Minibinder mutations against an IgGFc-binding protein N-terminal domain-containing protein

Target sequence: MLVLAASVNAAEPEPFSRLNTVEVKSVFPEFKIRVHYDPAVSTVRNQPHVGKDSGIPIVDVLDTRIDRTSRDRFTITYTDGLSADPGFLISPVGTDMIVGDIWGLELFVPGNGAVYVTGHTNNHYNQRKTFVLKNGKLVEIRQPFYYVGLDSKAKQDITIFSDKSEKEPVASIPSGAQLTVLLNEGEHYLIKTPMGLVGWARFVDHGQGAELIEGLYYRGD

Starting binder sequence: MVRFRVDDDLTLDLYRLADRRYQLDLRYEDEGNRPEARWTFDADPRSLAIVADSLAFILGVDPEEIR

Predicted starting complex, target first:
């Protein structure tokens, strides 16, 4: 009888759910750094050293073909930075040329021509971003919105509206009531009530968001 | 059309309008109403698969293909 261990990415959709994971050490114990990869196109290195000119601790995490249809290979390097700024540097194998500089805690490299990142980015919500190879450099795909996915509580009364014009209210969420922040687009947040009503709220800045919703704003360093 | 179910009766529907032009509609599934929100954006020729993977990644759900 074959007993299969559950994938660490079982909650992620395909193809991300089937990726292997390498855990990378950070000097900050609160950072759970992970790189998710397809072993058919990636070779794990996980080798710590010190940046030649910078003196900063770095980890060569893996070599990969970001696009499995290309012969181009890249090294993905992790660094804590100087001030708890977790990020991934991407360089063509055998060079020091940086062609990608991606902040985040978890990186997904499935081999489809794109690189995906999630985790803390000095915000109170969990942003997910996609980068694609374009002319040998990783370029962020313009997204219609950012994912938030925050289950939390209102700290003050919040009115949500049928659209971003704020003309027709859908619901009033009292202080202390549960809510889910689904998406963020600019200053607008799509919010769901426990009853399943969905509407938009506008927060003019991160300070207002922090005053209205528990945990919406990550503190920057 | 590709559909992402983000709640029991709430979907994000991805349409390709033209070679490089896409539309995403947020709507309650069983209503003939206007979408609750709509986005239109451009992507390069390889981007349908990457756009769908990116949305799946963003949303944490597998897509459905709708006829």
């Amino acid at each position: 009888m074959l007993v299969l261990a559950a994938s660490v990415n079982a909650a992620e959709p395909e193809p991300f759910s089937r990726l292997n994971t390498v855990e990378v050490k950070s000097v900050f114990p609160e950072f759970k750094i992970r790189v998710h990869y397809d072993p058919a196109v990636s070779t794990v290195r996980n080798q710590p050293h010190v940046g030649k000119d910078s003196g900063i601790p770095i980890v060569d995490v893996l070599d990969t073909r970001i696009d499995r249809t290309s012969r181009d290979r890249f090294t993905i390097t992790y660094t804590d930075g100087l001030s708890a700024d977790p990020g991934f540097l991407i360089s063509p194998v055998g060079t020091d040329m940086i062609v990608g500089d991606i902040w985040g805690l978890e990186l997904f490299v499935p081999g489809n021509g794109a690189v995906y990142v999630t985790g803390h980015t000095n915000n109170h919500y969990n942003q997910r971003k996609t980068f694609v190879l374009k002319n040998g450099k990783l370029v962020e795909i313009r997204q219609p919105f950012y994912y938030v996915g925050l289950d939390s509580k209102a700290k003050q009364d919040i009115t949500i509206f049928s659209d971003k014009s704020e003309k027709e209210p859908v619901a009033s969420i009292p202080s202390g009531a549960q809510l889910t922040v689904l998406l963020n687009e600019g200053e607008h947040y799509l919010i769901k009530t426990p009853m399943g009503l969905v509407g938009w709220a506008r927060f003019v800045d991160h300070g207002q968001g922090a005053e209205l919703i528990e945990g919406l704003y990550y503190r920057g360093d | 059309m590709v559909r992402f179910r983000v709640d029991d009766d709430l979907t994000l529907d991805l349409y390709r309008l033209a070679d490089r032009r896409y539309q995403l509609d947020l709507r309650y599934e069983d209503e003939g109403n206007r979408p609750e929100a709509r986005w239109t954006f451009d992507a390069d020729p390889r981007s349908l698969a990457i756009v769908a993977d990116s949305l799946a990644f963003i949303l944490g759900v597998d897509p459905e293909e709708i006829r």

The target is an IgGFc-binding protein N-terminal domain-containing protein, possibly a single domain of it, and the binder has 67 residues. The binder's helix lies across target Pro13, Asn112, Thr130, Val132 and Gln143, setting its own Phe57 among target Phe16, Phe108 and Tyr116. The binder's strands cover a largely hydrophobic surface that includes target Phe145, Leu183 and Trp200, and binder Asp7 pairs with target Lys192.

All structures and outcomes here are computed predictions, and none has been tested experimentally. Each mutant is made from the baseline, the best design so far, and compared with it.

The first mutant, L24R/F41V, is predicted to diminish binding greatly. In the baseline, binder Leu24 rests against target Phe145 from the third strand, while binder Phe41 on the fourth grazes target Pro144. The mutant has no reliable placement on the target. A charge beside an aromatic surface is a plausible cause, though shrinking Phe41 could also disturb the binder's fold.

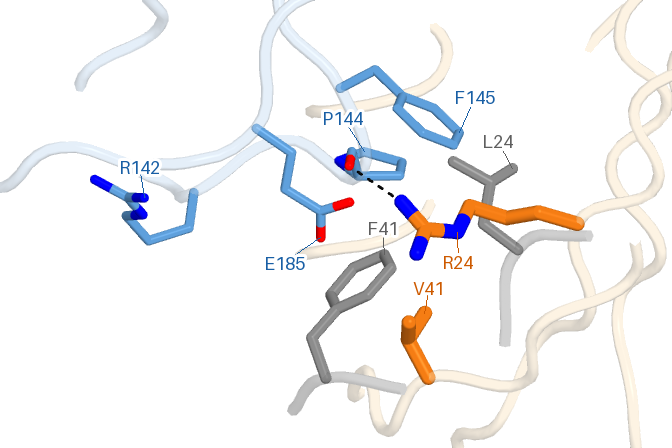
L24R/F41V near target Pro144, Phe145 and Glu185, with old side chains in gray, new ones in orange and target residues in blue. In every panel, a dashed line is a polar contact in that particular model; only those that persist from model to model count as bonds in the text.

With F57D/I58E, computed binding goes down sharply. Both positions are in the binder's helix, where Phe57 nestles among target Phe16, Phe108, Tyr116, Val117 and Arg128, and Ile58 leans on target Gln143. No dependable bound arrangement emerges after the change. Carboxylates are costly to remove from water and probably make poor substitutes for these nonpolar side chains, especially in the aromatic pocket.

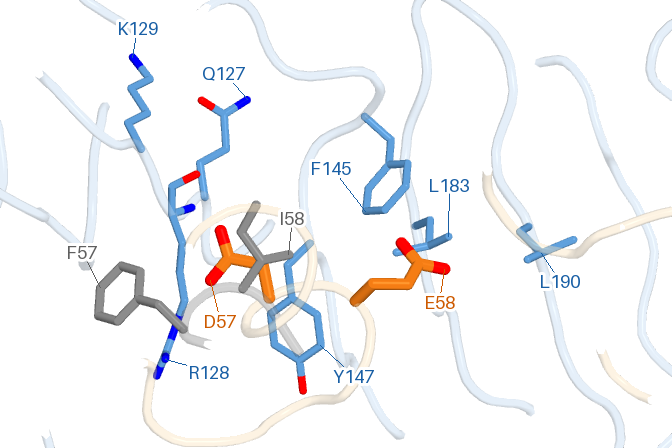
F57D/I58E laid onto the baseline pose, with target Arg128, Phe145 and Tyr147.

L12F/I58Y is expected to reduce affinity substantially. Binder Leu12, on the second strand, only brushes target Phe145 beforehand, and binder Ile58 contacts target Gln143. Both become larger and aromatic, so crowding is possible, but the mutant's position is too uncertain for contacts to explain the result.

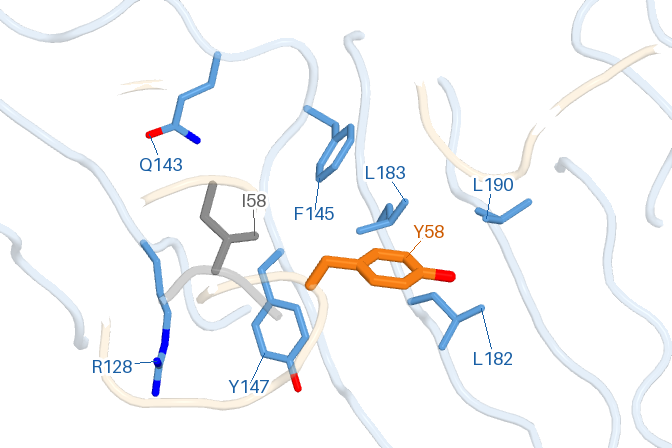
I58Y laid onto the baseline pose, with target Arg128, Gln143, Phe145 and Tyr147.

For G32V/I58Q, the predicted effect is strongly positive, and this mutant becomes the baseline. Where binder Ile58 simply touched target Gln143, Gln58 hydrogen-bonds to the backbone of target Tyr147. Binder Ser54 gains a hydrogen bond to target Gln143, and binder Leu55 and Glu36 settle against target Phe145 and Val198, respectively. A neutral amide appears well suited to the backbone groups of this target loop. Binder loop position 32 makes no lasting contact as glycine or valine, but an indirect contribution cannot be excluded.

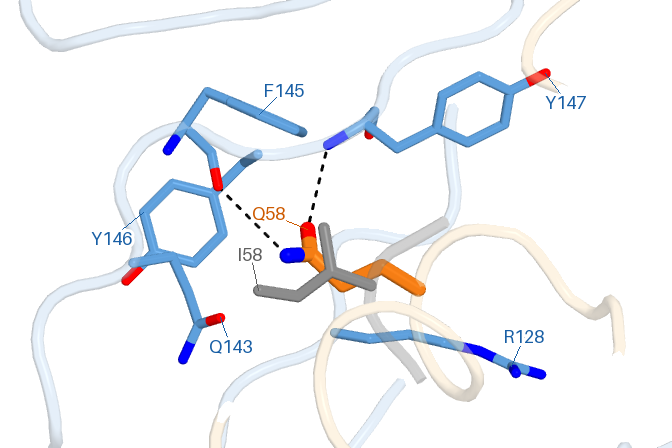
I58Q beside target Gln143, Phe145, Tyr146 and Tyr147.

Computed binding goes far down with L12V/L24R. Binder Leu12 and Leu24 both press on target Phe145 in this baseline, and the mutant cannot be placed with confidence. One mutation shortens a nonpolar side chain and the other introduces a charge. L24R has now fared poorly with different partners, which suggests that Phe145 prefers hydrophobic neighbors, although the mutation is not tested alone.

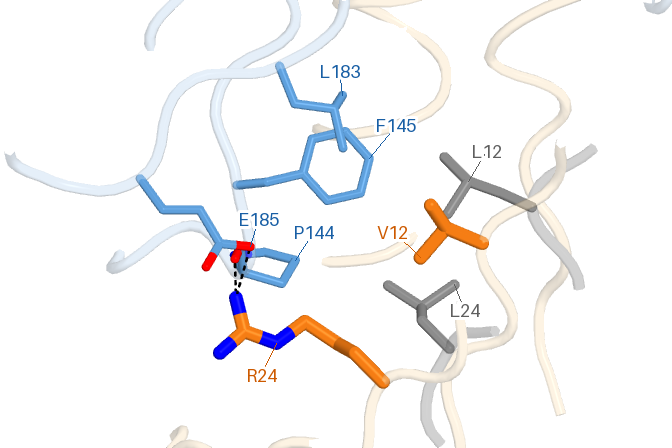
L12V/L24R near target Pro144, Phe145, Leu183 and Glu185.

Next is F57W/Q58K, which is predicted to diminish binding markedly. Binder Trp57 retains most of the phenylalanine's pocket contacts, exchanging target Val117 for Thr118. Binder Lys58 lies along target Arg128, Gln143 and Tyr146 without the glutamine's bond to the Tyr147 backbone. Binder Asp53 and Asp62 also lose their hydrogen bonds to target Asn112 and Glu14. The larger ring may unsettle the helix, and lysine may be repelled by Arg128.

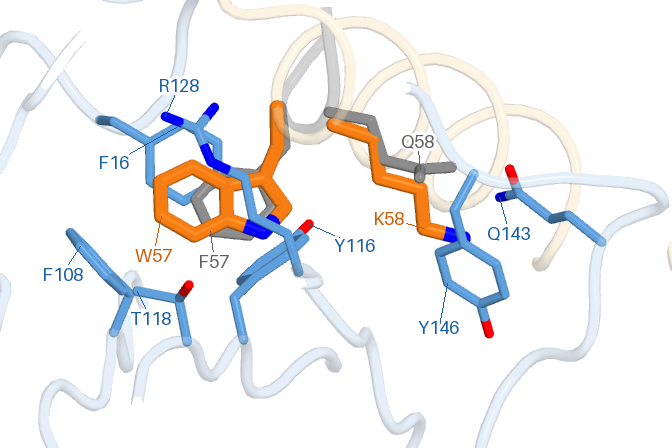
F57W/Q58K among target Phe16, Phe108, Tyr116, Arg128, Gln143 and Tyr146.

D9Q/N33Q is expected to enhance affinity, and both mutations join G32V/I58Q in the baseline. Both sit in binder loops. Asp9 forms a salt bridge with target Lys192, whereas Gln9 hardly reaches it, and position 33 has no persistent target contact before or after. The contacts do not explain the gain, but the salt bridge from position 9 seems dispensable, perhaps because binder Asp7 still pairs with the same lysine.

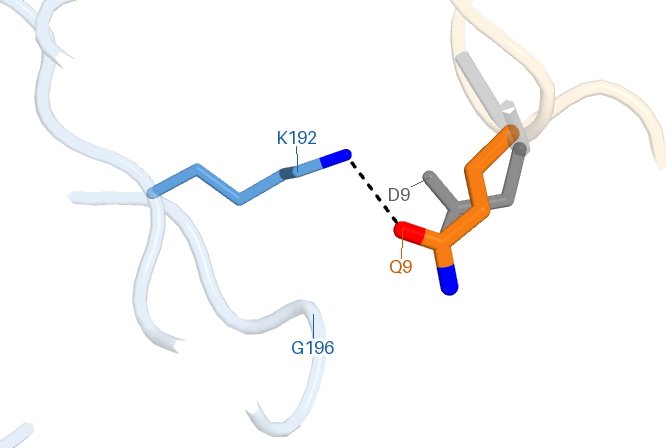
D9Q near target Lys192 and Gly196.

The predicted effect of D42P/L59F is strongly negative. In the binder's helix, Leu59 contacts target Tyr147, and Phe59 reaches target Phe145 as well. The binder shifts, however: its Asp7 loses the salt bridge to target Lys192, its Tyr28 the hydrogen bond to target Gly196, and its Trp39 the contact with target Leu183. New packing by binder Leu26 and Tyr28 apparently does not compensate. Position 42 stays off the interface, but proline there could distort the fourth strand, so either mutation may be responsible.

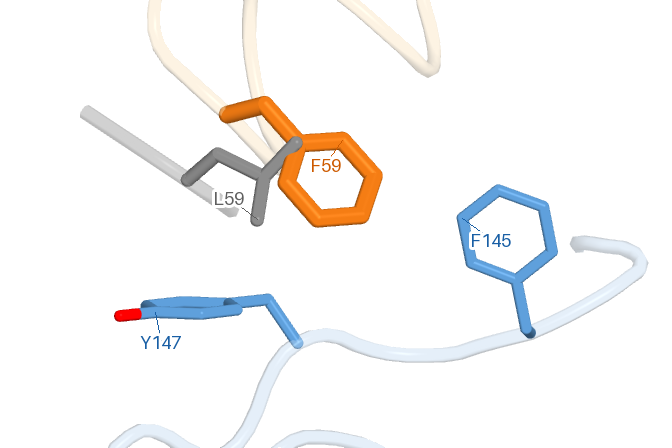
L59F beside target Phe145 and Tyr147.

Q9Y/Q58W is expected to reduce affinity by a wide margin. Binder Tyr9 gives up the faint contact with target Lys192. In the current baseline, binder Gln58 hydrogen-bonds to target Gln143 and the Tyr147 backbone while resting on Tyr146. Trp58 loses those bonds and extends toward target Phe108, Tyr116 and Arg128. Binder Phe57 loses contact with Tyr116, and binder Ser54 its bond to Gln143. The tryptophan seems to compete for an occupied pocket while abandoning the polar network.

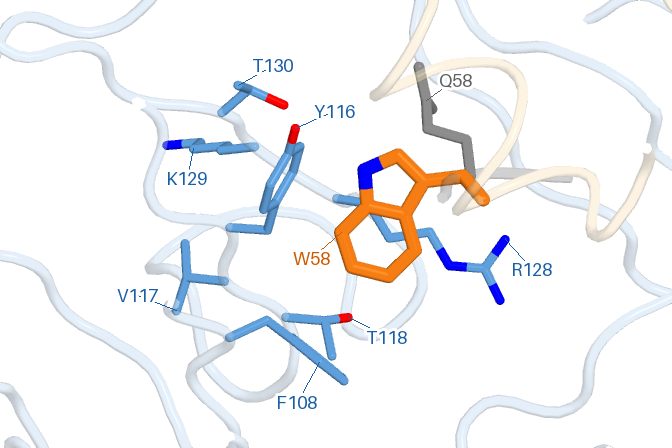
Q58W with target Phe108, Tyr116, Val117, Thr118 and Arg128.

With P35F/I50E, computed binding goes down. Phe35, in a binder loop, finds target Leu190 and Val198, where proline had no stable contact. In the helix, Ile50 sits on target Val132, but Glu50 only skims target Ile141. The pose moves, creating some packing elsewhere but breaking the links from binder Asp7 to target Lys192 and from binder Tyr28 to target Gly196. The added hydrophobic contacts probably fail to offset these losses.

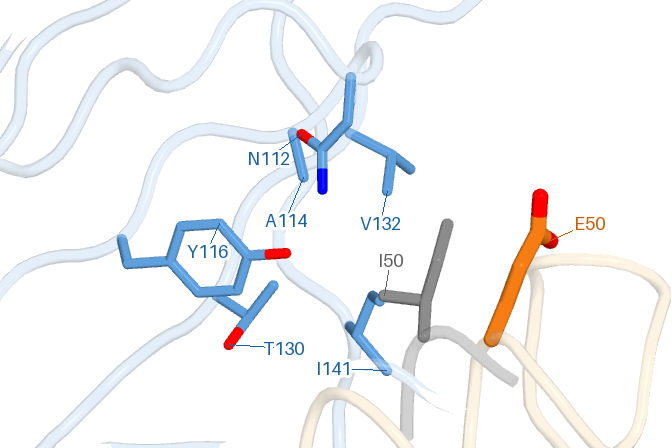
I50E near target Tyr116, Thr130, Val132 and Ile141.

D42P/A43D is predicted to diminish binding. Neither position, both on the binder's fourth strand, holds a target contact before or after. Yet Trp39 on that strand comes away from target Leu183 and Trp200 and leans on Glu185, while binder Asp8 gains a salt bridge to target Lys192. Proline lacks the backbone NH used in strand pairing, so altered strand geometry would fit both D42P mutants, though Asp43 may contribute here.

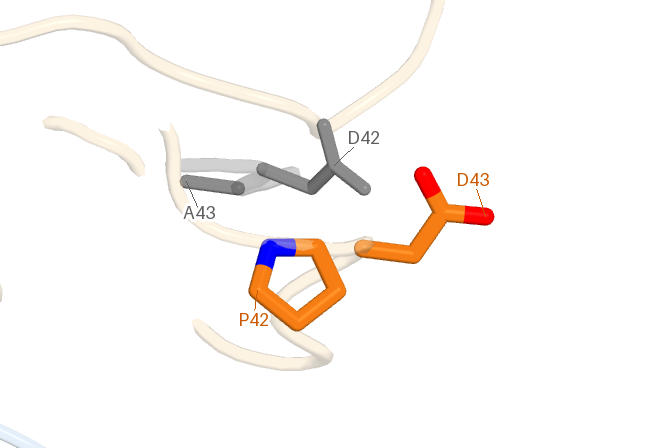
D42P/A43D, with no target residue close enough to be drawn.

For L10F/F57H, computed binding goes down steeply. On the binder's second strand, Phe10 keeps the leucine's contact with target Lys192 and trades target Leu182 for Val198. Binder His57 touches target Pro13, Phe16 and Phe108 and hydrogen-bonds to Arg128, but no longer meets Tyr116 or Val117. Binder Ile50 picks up Tyr116, while binder Ser54 loses its bonds to target Thr130 and Gln143, and binder Tyr28 its bond to target Gly196. The smaller, more polar ring likely fills the pocket less well, although Phe10 may share the cost.

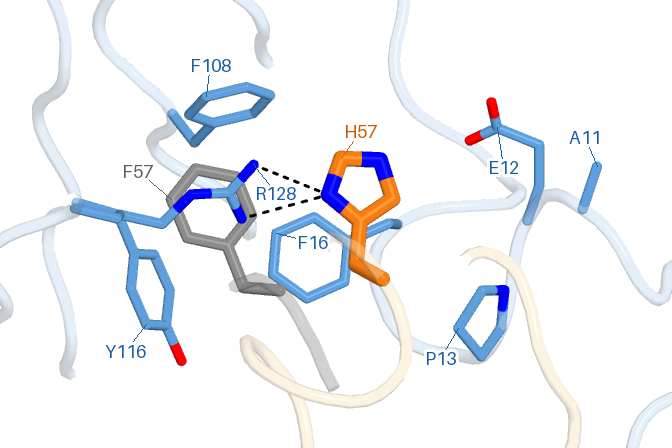
F57H among target Pro13, Phe16, Phe108, Tyr116 and Arg128.

R46E/L59Q has a large negative predicted effect. Early in the binder's helix, Arg46 forms a salt bridge with target Asp67 and a hydrogen bond to the target Asn112 backbone. At the far end, Leu59 covers target Tyr147. The mutant yields no trustworthy pose. Glutamate would presumably repel Asp67, and glutamine would offer the tyrosine ring a less hydrophobic partner.

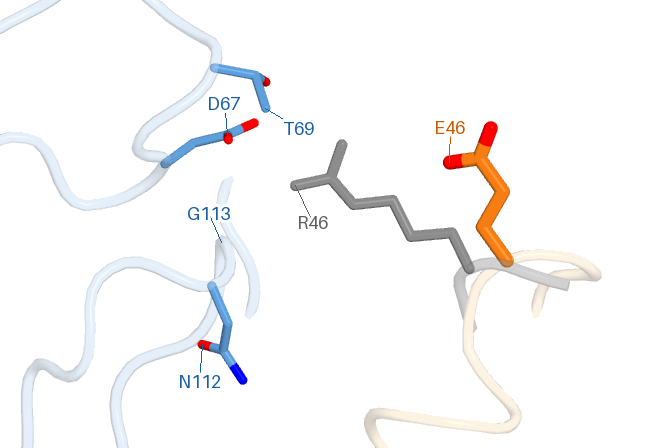
R46E near target Asp67, Thr69, Asn112 and Gly113.

L12F/R46M leaves computed binding essentially unchanged, and the baseline is kept. Binder Phe12 retains the contact with target Phe145 and adds Tyr147 and Leu183. Binder Met46 replaces the arginine's polar links with packing on target Val132 and Ile141, while binder Ile50 and Leu55 lose their contacts with Val132 and Phe145. Gains and losses may cancel. The Asp67 salt bridge is thus not indispensable in this setting. The tolerance of Phe12 also points toward I58Y as the difficulty in L12F/I58Y, though the backgrounds differ.

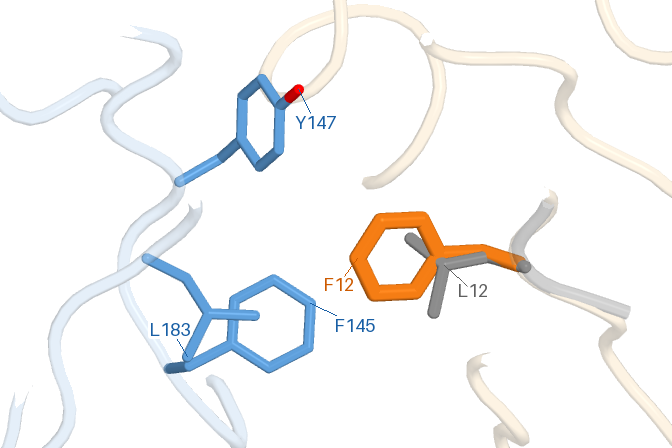
L12F beside target Phe145, Tyr147 and Leu183.

W39Y/V51W is expected to reduce affinity greatly. Binder Trp39 spans target Pro144, Phe145, Leu183 and Trp200 and hydrogen-bonds to Glu185. Tyr39 keeps a bond to Glu185 and the contacts with Pro144 and Phe145, but misses Leu183 and Trp200. In the binder's helix, Trp51 reaches target Pro144, where valine had no regular contact, and Ile50 leaves target Val132. The breadth of the indole at position 39 probably matters, though added bulk at 51 may also hurt.

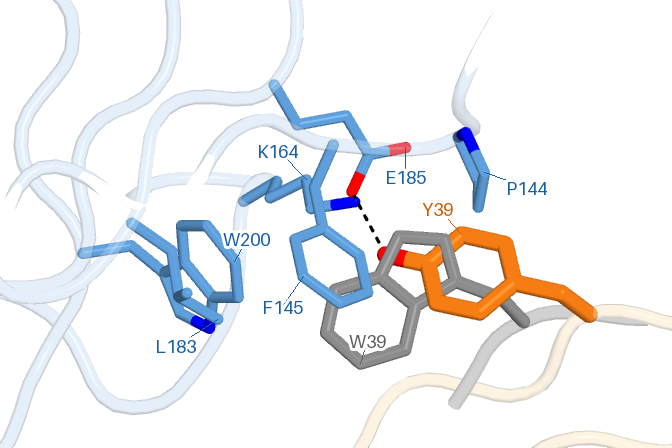
W39Y among target Pro144, Phe145, Leu183, Glu185 and Trp200.

The best design overall carries D9Q/G32V/N33Q/I58Q. Together these mutations are predicted to boost binding greatly over the start, and the interface is modelled with confidence.

Final binder sequence: MVRFRVDDQLTLDLYRLADRRYQLDLRYEDEVQRPEARWTFDADPRSLAIVADSLAFQLGVDPEEIR

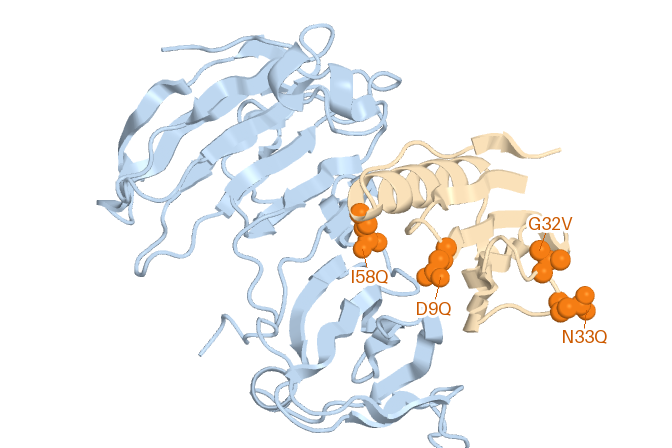
The final complex, with the target in pale blue, the binder in pale orange and the side chains of D9Q/G32V/N33Q/I58Q as orange spheres.

Along the binder's helix, the predictions favor phenylalanine at 57 for the pocket formed by target Phe16, Phe108 and Tyr116. Beside it they favor glutamine at 58, whose neutral amide can bond to target Gln143 and the Tyr147 backbone, supported by a small hydroxyl side chain at binder position 54. Aliphatic residues at binder positions 50 and 59 suit target Val132 and Tyr147. Binder position 46 can use arginine to pair with target Asp67 or, at least alongside L12F, methionine to pack nearby.

On the binder's strands, the predictions favor hydrophobic residues at 12 and 24 around target Phe145, and tryptophan at 39 to cover target Leu183 and Trp200 while bonding to Glu185. Binder Asp7 and Tyr28 supply polar links to target Lys192 and Gly196. Because the mutations come in pairs, the cautions are inferences: avoid charge at binder positions 24, 50, 57 and 58, an acid at 46, a different ring at 39 or 57, bulky aromatics at 58, and proline at 42. Extra contacts tend not to improve predicted binding when they displace the existing anchors.